# Fitting a nanobody loop to a bacterial toxin-antitoxin protein

How can a binder satisfy exposed backbone, greasy side chains and charges at one site? Our target, a bacterial toxin-antitoxin system protein, presents all three. A strand offers hydrogen bonds, a hydrophobic patch lies beside it, and charged residues line the rim. All structures and binding effects here are computed, and none has been measured.

Target sequence: MRTIFAEYNPQCNSIDVYTSAGYMLRIDCWEAEKDLKITPGSDCALNTLAIDEPLEYARLYLDGNLQMWVDAEDSLEL

Starting nanobody: QVQLVESGGGLVQAGGSLRLSCAVSGRTDSTKSMGWFRQAPGKEREFVAGIDWSGDPTYVADSAKGRFTISRDNAKNSVYLQMDSLKPEDTALYYCAAARYSIIGTNVADSFFQYWGQGTQVTVSS

The predicted pose of the binder on its target:
């Protein structure tokens, strides 16, 4: 399967991923983020990622790397 | 964790019917989509049917359309596959699967499902 396109859906607070096989994945951002260990800084960065780079958000989530991404964002703060 | 246990497989003559059941236990809030897949000897595992957490909509592969019906009973934490008008080419190991997100459509790759049962054998004699 190849991802063709992803977009943030503000009505559902989701990342909608459209595939070349003709099906769609709907990733609920609330469910994706509910168990993350996050700070106000990395929460802001994650919201920006979802809105501005939904395909990258989806790749991180589907690969199981969203917490690692959040941890990296937090490690840049002093 | 989510645990999935299939039952209801067996030997049936062509034209017959079977009803597969999948019992879901553990973190049932992690089962946004459920599906049935099948794998015949020497073939890739393929999508058969899918259902949303709300029980609607449902999706059925073209090879099974009109013959198979998927349903979900959230009170019993169970998913069912009603298989009618069975053909020898339906012979396969049938798996129940669950995904953490909603999946809209048919022919979904098995890699998008995180939780799997052990499989139940369905054999359709000619």

Numbering runs sequentially along each chain, without an antibody scheme. The binder's CDR3 loop pairs with the backbone of target M24 and R26 and covers target Y23, L25, I27, Y61 and L62. Its CDR1 meets target E31, K34 and D35. Each mutant is built on the template, the best design so far, and compared with it. All mutations are in the binder.

## The paired strand and its neighbors

Q: Is binding diminished in the S102->A/G105->L mutant?

A: Yes, predicted binding is diminished. Binder S102 pairs with target R26 through its backbone, and G105 grazes target Y23. The mutant has no reliable pose. Alanine keeps the same backbone groups, so leucine replacing flexible glycine is the likelier problem.

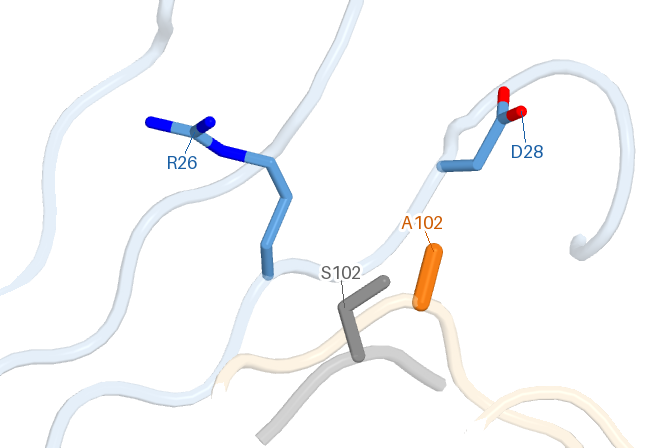
S102->A overlaid on the template's pose near target R26 and D28, with the old side chain gray, the new one orange and target residues blue. Dashes in these pictures mark polar contacts in a single prediction; the text follows the consensus of the predictions, so the two can differ.

Q: Is S102->E/I104->F enhancing, neutral or detrimental?

A: Strongly enhancing in the model, and this becomes the template. Both backbone bonds to the target strand survive. Where isoleucine packed against target M24, the broader phenylalanine also reaches R26. Glutamate may complement that arginine's charge, though no salt bridge appears. Either mutation could drive the gain, which comes despite binder D29 nearing the like-charged target E31.

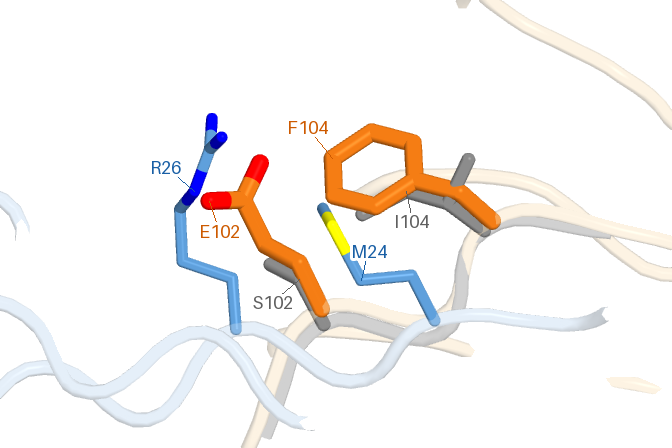
S102->E and I104->F beside target M24 and R26.

Q: Would Y101->Q/F104->Y be preferred over the template?

A: No, the template is predicted to bind far better. Binder Y101 covers target L25, I27, Y61 and L62, while F104 lies on M24 and R26. Both mutations add polarity at packed positions, but with no dependable pose, their effects cannot be separated.

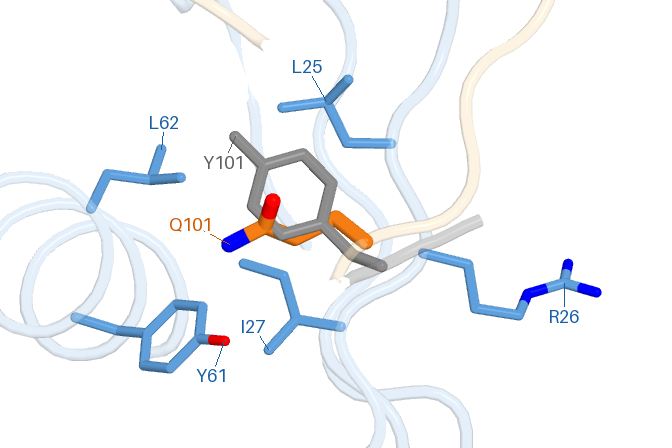
Y101->Q overlaid on the template's pose among target L25, I27, Y61 and L62.

Q: Does D29->N/F104->P tighten or loosen the complex?

A: It greatly loosens the modelled complex, leaving the pose uncertain. Asparagine removes the charge that bridged to target K34 and sat near E31. Proline lacks a backbone NH, so it probably disrupts pairing with target M24.

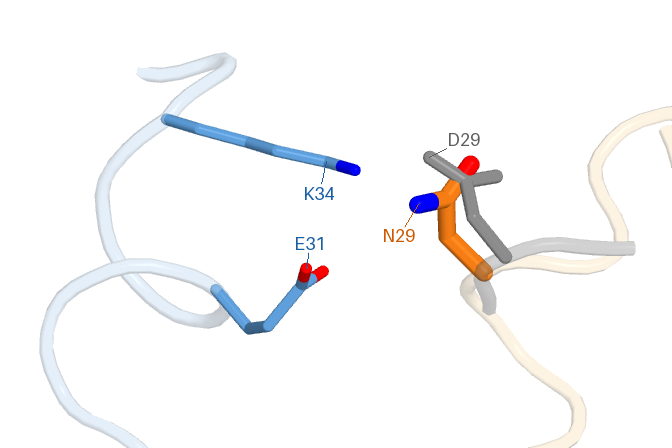
D29->N overlaid on the template's pose near target E31 and K34.

## The hydrophobic patch and charged rim

Q: Does T106->V/V108->M diminish binding?

A: Yes, sharply, by prediction. Position 106 goes from brushing target Y23 to bonding with it through the backbone, but M108 only skims the ring that V108 packed against. Compact, branched valine may fit there better than flexible methionine.

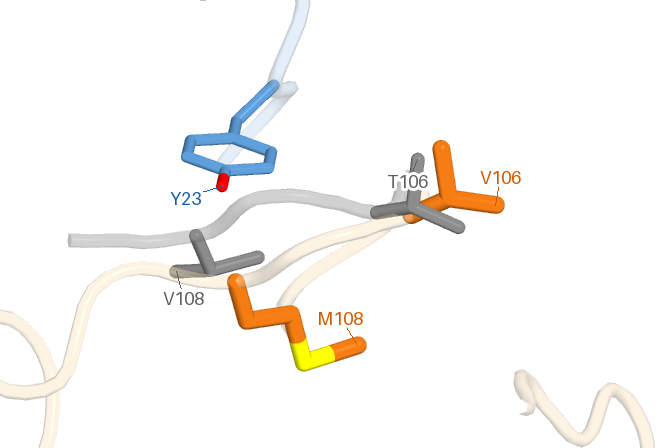
T106->V and V108->M around target Y23.

Q: How does Y101->Q/F112->V classify: enhancing, neutral or detrimental?

A: Enhancing in the model, so both mutations enter the template. Q101 gives up target L25 and L62, keeps I27 and Y61, and adds a hydrogen bond to Y61. V112 retains target Y23 and L25 but loses M1. Binder K32 gains a salt bridge to target D28, and D29 no longer sits near E31. Smaller side chains may let the loop settle better. Since glutamine is tolerated here, suspicion for the earlier Y101->Q/F104->Y loss shifts toward F104->Y.

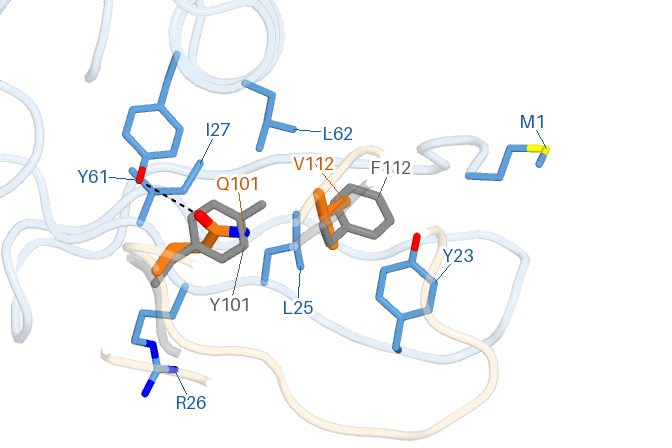
Y101->Q and F112->V with target M1, Y23, L25, I27, Y61 and L62.

Q: Would K32->Y/Q101->Y be favored over the template?

A: No, its predicted binding is far weaker. Y32 packs against target D28 and E31 but cannot form lysine's salt bridge. Y101 regains target L25 and L62 while losing Y61, and binder A109 and V112 lose packing on target M1 and L25, respectively. The two rings may shift the fit.

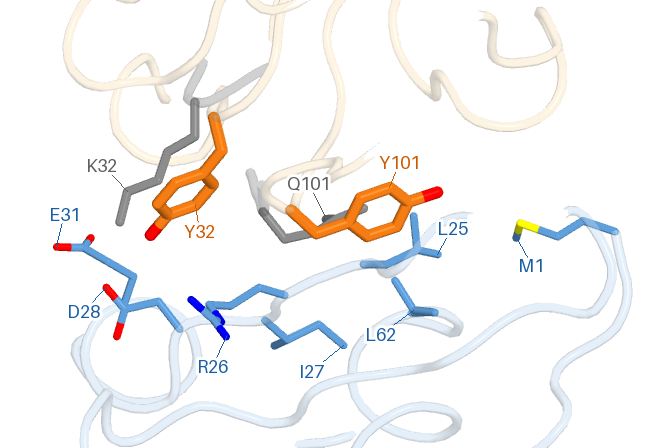
K32->Y and Q101->Y near target L25, I27, D28, E31 and L62.

Q: Is the complex tighter or looser with K32->Y/A109->E?

A: Looser in the model. Y32 makes no lasting contact, whereas lysine engaged target D28 and E31. E109 packs on and hydrogen-bonds to target Y23, replacing alanine's backbone bond to it and packing on M1. Binder Q101 loses its bond to target Y61. Both K32->Y mutants fare worse, suggesting that lysine suits this acidic spot.

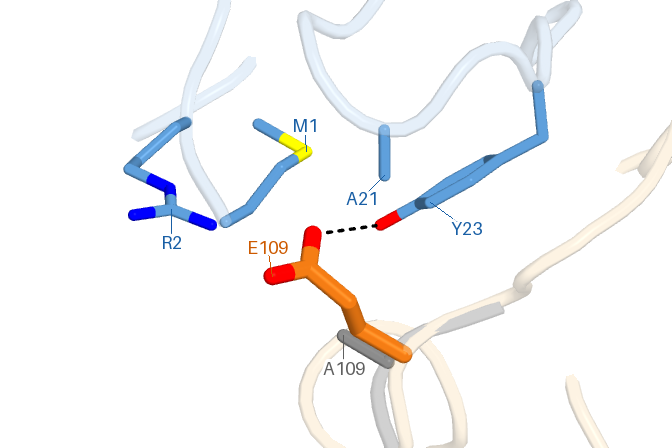
A109->E near target M1, A21 and Y23.

Q: Is binding diminished by I103->Q/G105->T?

A: Yes, predicted binding falls steeply, with no trustworthy pose. Binder I103 rests on target L25, a poor partner for a polar amide. Threonine also stiffens position 105 beside target Y23, so either could be responsible.

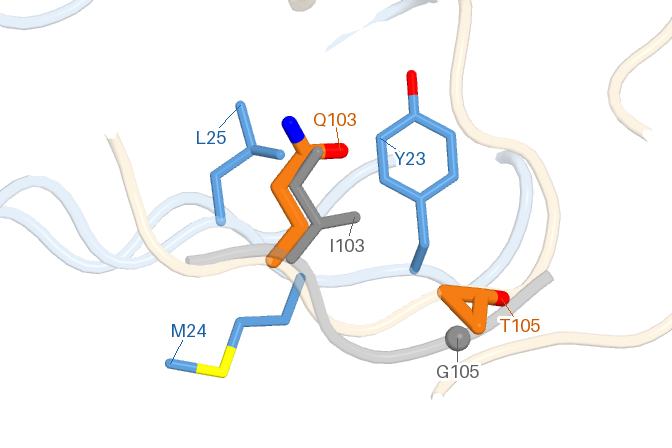
I103->Q and G105->T overlaid on the template's pose along target Y23, M24 and L25.

Q: Is the effect of R27->N/Q101->W enhancing, neutral or detrimental?

A: Strongly detrimental, as computed. Binder R27 bridged to target D35, albeit near the positive K34, while N27 has no stable partner. W101 spreads across target M1, V17, L25, I27 and L62 but loses Y61, and binder K32 loses its bridge to target D28. Broader hydrophobic coverage apparently cannot offset the lost polar contacts.

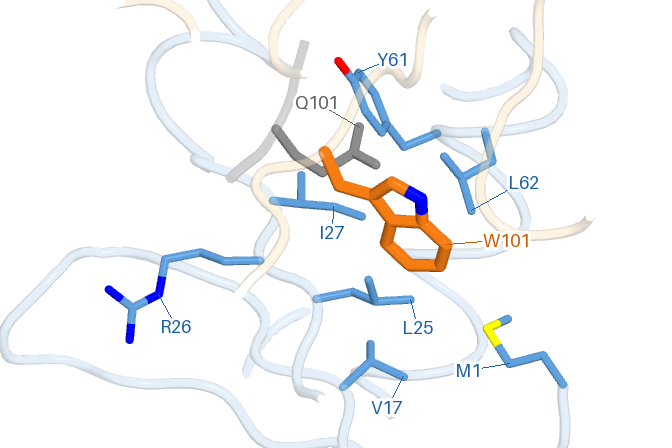
Q101->W among target M1, V17, L25, I27, Y61 and L62.

## Along CDR3

Q: Would E102->S/G105->W be preferred to the template?

A: No, the model strongly prefers the template and cannot place the mutant reliably. Serine at 102 paired with target R26 in the starting design, just as glutamate does. That points toward tryptophan, which may overcrowd glycine's spot beside target Y23.

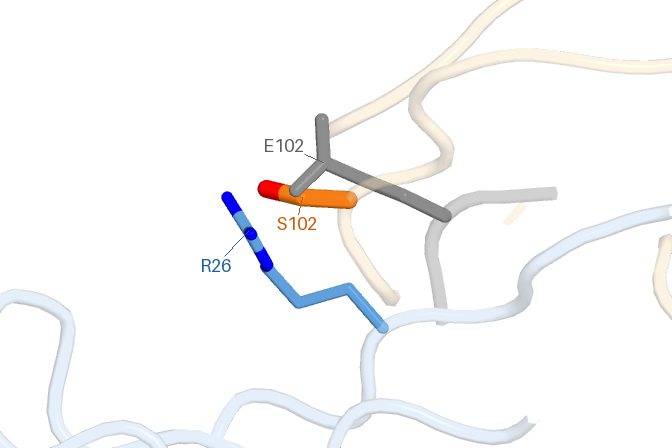
E102->S beside target R26.

Q: Does E102->K/I103->V tighten or loosen the complex?

A: It loosens the predicted complex. K102 keeps the backbone bond to target R26, and V103 still touches L25, though binder K32 loses its bridge to target D28. Positive charge near an arginine, or a smaller hydrophobic side chain, could explain the decline.

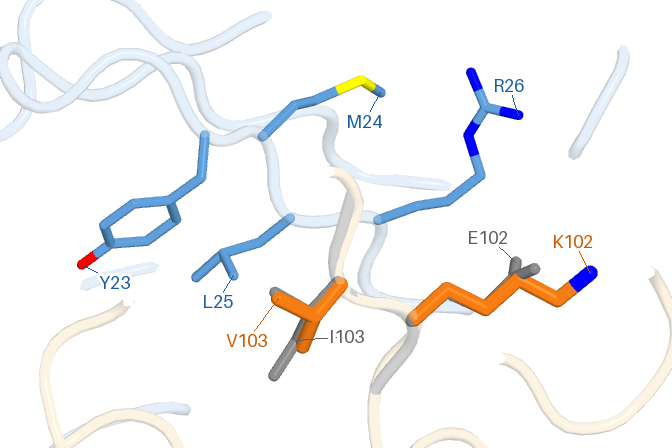
E102->K and I103->V along target M24, L25 and R26.

Q: Does the G105->D/V112->A mutant show diminished binding?

A: Yes, greatly diminished in the model, with no convincing pose. Alanine has less surface than valine for covering target Y23 and L25, and aspartate puts a charge where glycine skimmed Y23.

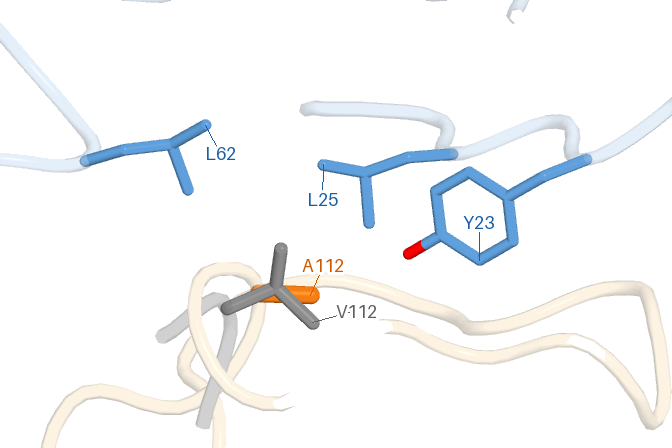
V112->A near target Y23, L25 and L62.

Q: Enhancing, neutral or detrimental: what is I103->Q/F104->L?

A: Very detrimental by prediction, and the pose is unresolved. Glutamine again replaces the hydrophobic partner of target L25, while leucine removes the ring over M24. The similar isoleucine held a pose at 104, making I103->Q the stronger suspect.

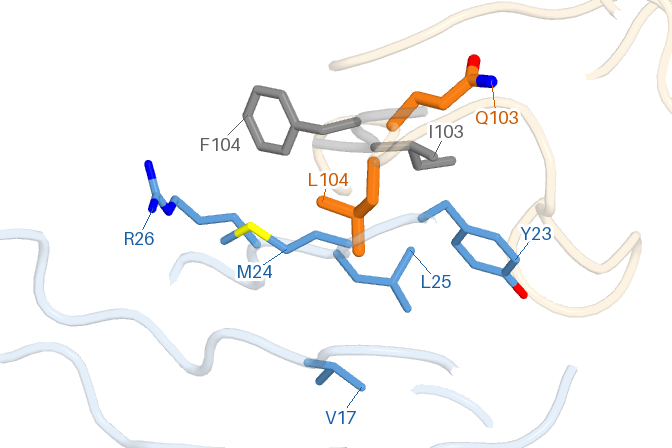
I103->Q and F104->L overlaid on the template's pose near target M24, L25 and R26.

Q: Would R100->Y/T106->M be chosen over the template?

A: No, the template is expected to bind far better. Binder R100 packed against target Y61, which Y100 scarcely reaches, and Q101 loses its bond to that residue. Position 106 only brushes target A21 and Y23 either way, so the damage probably centers on Y61.

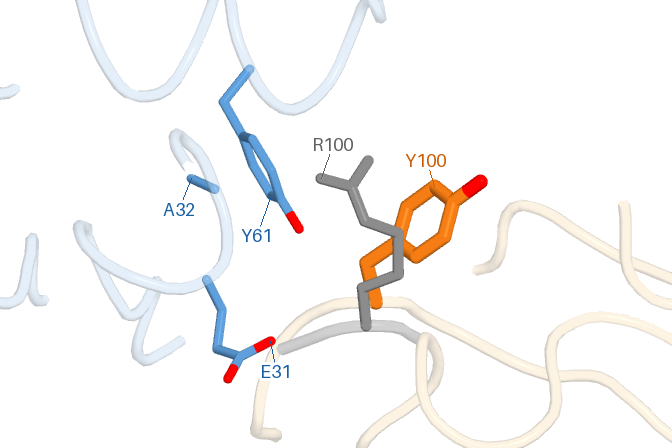
R100->Y near target E31, A32 and Y61.

Q: Does G105->M/V112->G make the complex tighter or looser?

A: Much looser in the model, with no credible pose. Glycine at 112 removes the side chain covering target Y23 and L25. Methionine at 105 adds bulk beside Y23, where every replacement for glycine has accompanied a lost pose.

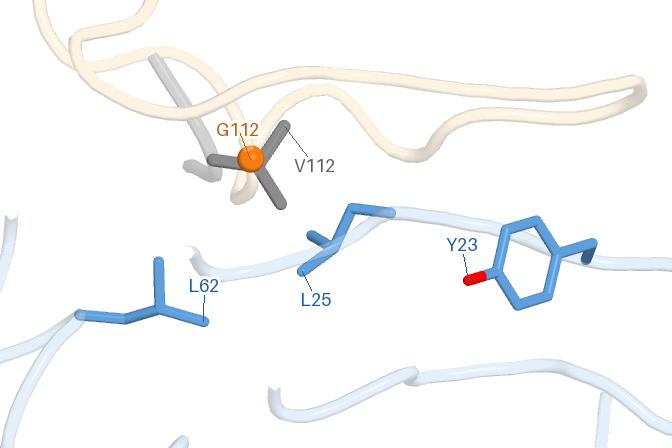
V112->G near target Y23, L25 and L62.

## Around the target's M1 and Y23

Q: Is binding diminished in the W53->F/A109->E mutant?

A: No, predicted binding is enhanced, and this becomes the template. Position 53, in CDR2, makes no persistent contact with either ring. E109 keeps alanine's packing on target M1, adds packing on Y23, and bonds to Y23 through its side chain rather than its backbone. Binder Q101 and V112 gain target L25 and M1, respectively. K32 loses its bridge to target D28, so that bridge looks dispensable. The result implicates K32->Y in the earlier loss with A109->E, though W53->F may contribute indirectly here.

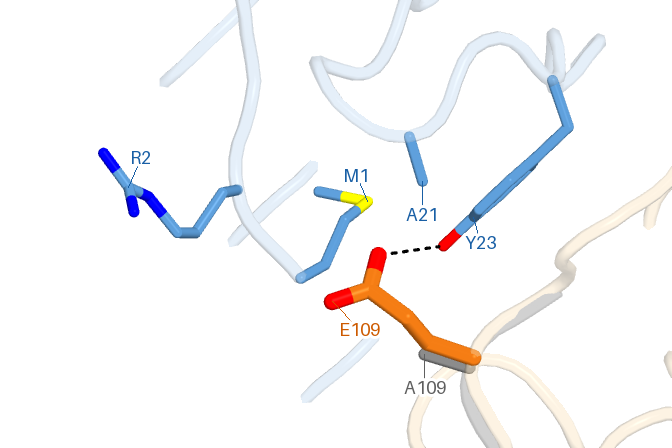
A109->E beside target M1, R2 and Y23.

Q: Does N107->I/V108->P count as enhancing, neutral or detrimental?

A: Highly detrimental in the prediction. N107 grazed target A21 and Y23, and I107 grazes only Y23. P108 loses valine's packing on that ring. Binder Q101 lets go of target Y61, and R100 swaps its bond to target E31's backbone for one to Y61. Despite new contacts with target M1 and G22, proline may bend the loop unfavorably.

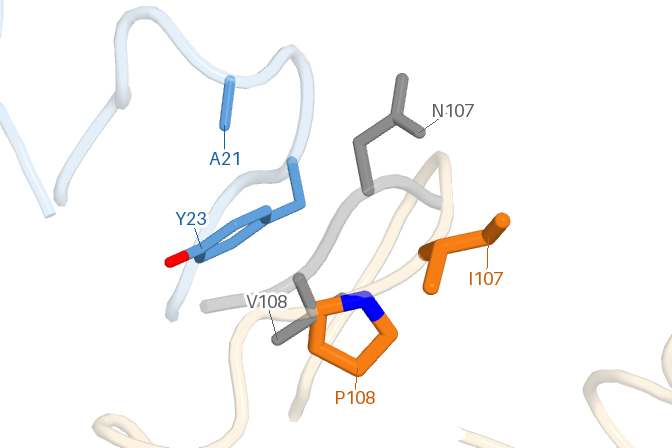
N107->I and V108->P near target A21 and Y23.

Q: Would F104->Y/S111->L be preferred over the template?

A: No, it is predicted to bind far more weakly and has no secure pose. Leucine cannot make binder S111's side-chain hydrogen bond to the backbone of target M1. Tyrosine adds a hydroxyl to the ring over target M24, a change now twice associated with a lost pose.

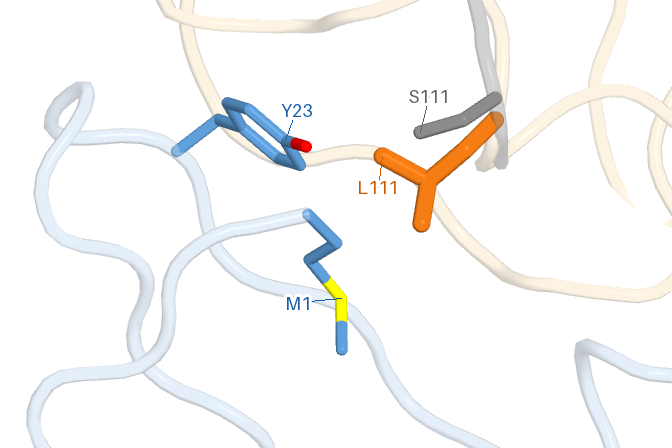
S111->L overlaid on the template's pose near target M1 and Y23.

## What this target wants

The best design carries W53->F/Y101->Q/S102->E/I104->F/A109->E/F112->V. It has a confidently modelled interface and is predicted to bind far better than the start.

Final sequence: QVQLVESGGGLVQAGGSLRLSCAVSGRTDSTKSMGWFRQAPGKEREFVAGIDFSGDPTYVADSAKGRFTISRDNAKNSVYLQMDSLKPEDTALYYCAAARQEIFGTNVEDSVFQYWGQGTQVTVSS

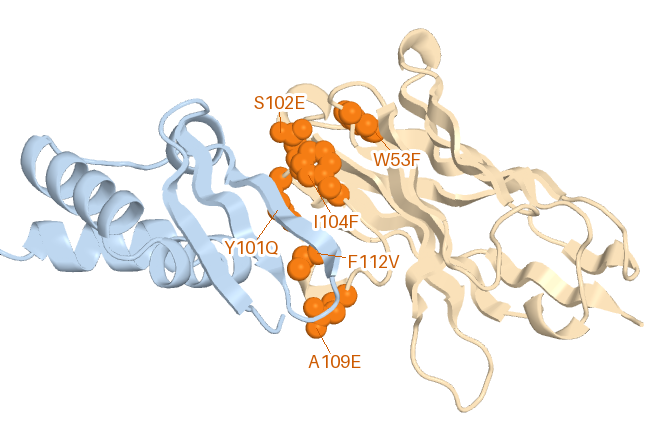
The whole final complex, with the target pale blue, the binder pale orange and side chains that differ from the start as orange spheres.

Because mutations came in pairs, single-position preferences remain inferences. The predictions favor a CDR3 that pairs with the backbone of target R26 and M24 through positions 102 and 104, with glutamate at 102, hydrophobic isoleucine at 103, phenylalanine at 104 and glycine at 105. Compact valines at 108 and 112 cover target Y23, with V112 also reaching M1 and L25.

Around that core, the model favors polar side chains: binder R100 and Q101 at target Y61, E109 at target Y23, and S111 at the backbone of target M1. On the rim, it favors keeping binder R27 by target D35 and K32 by target E31.

The predictions argue against proline at 104 or 108, tyrosine at 32 or 104, glutamine at 103, any side chain at 105, and anything smaller than valine at 112. At 101, they lean toward a modest side chain that bonds to target Y61 over a large ring that touches more of the patch.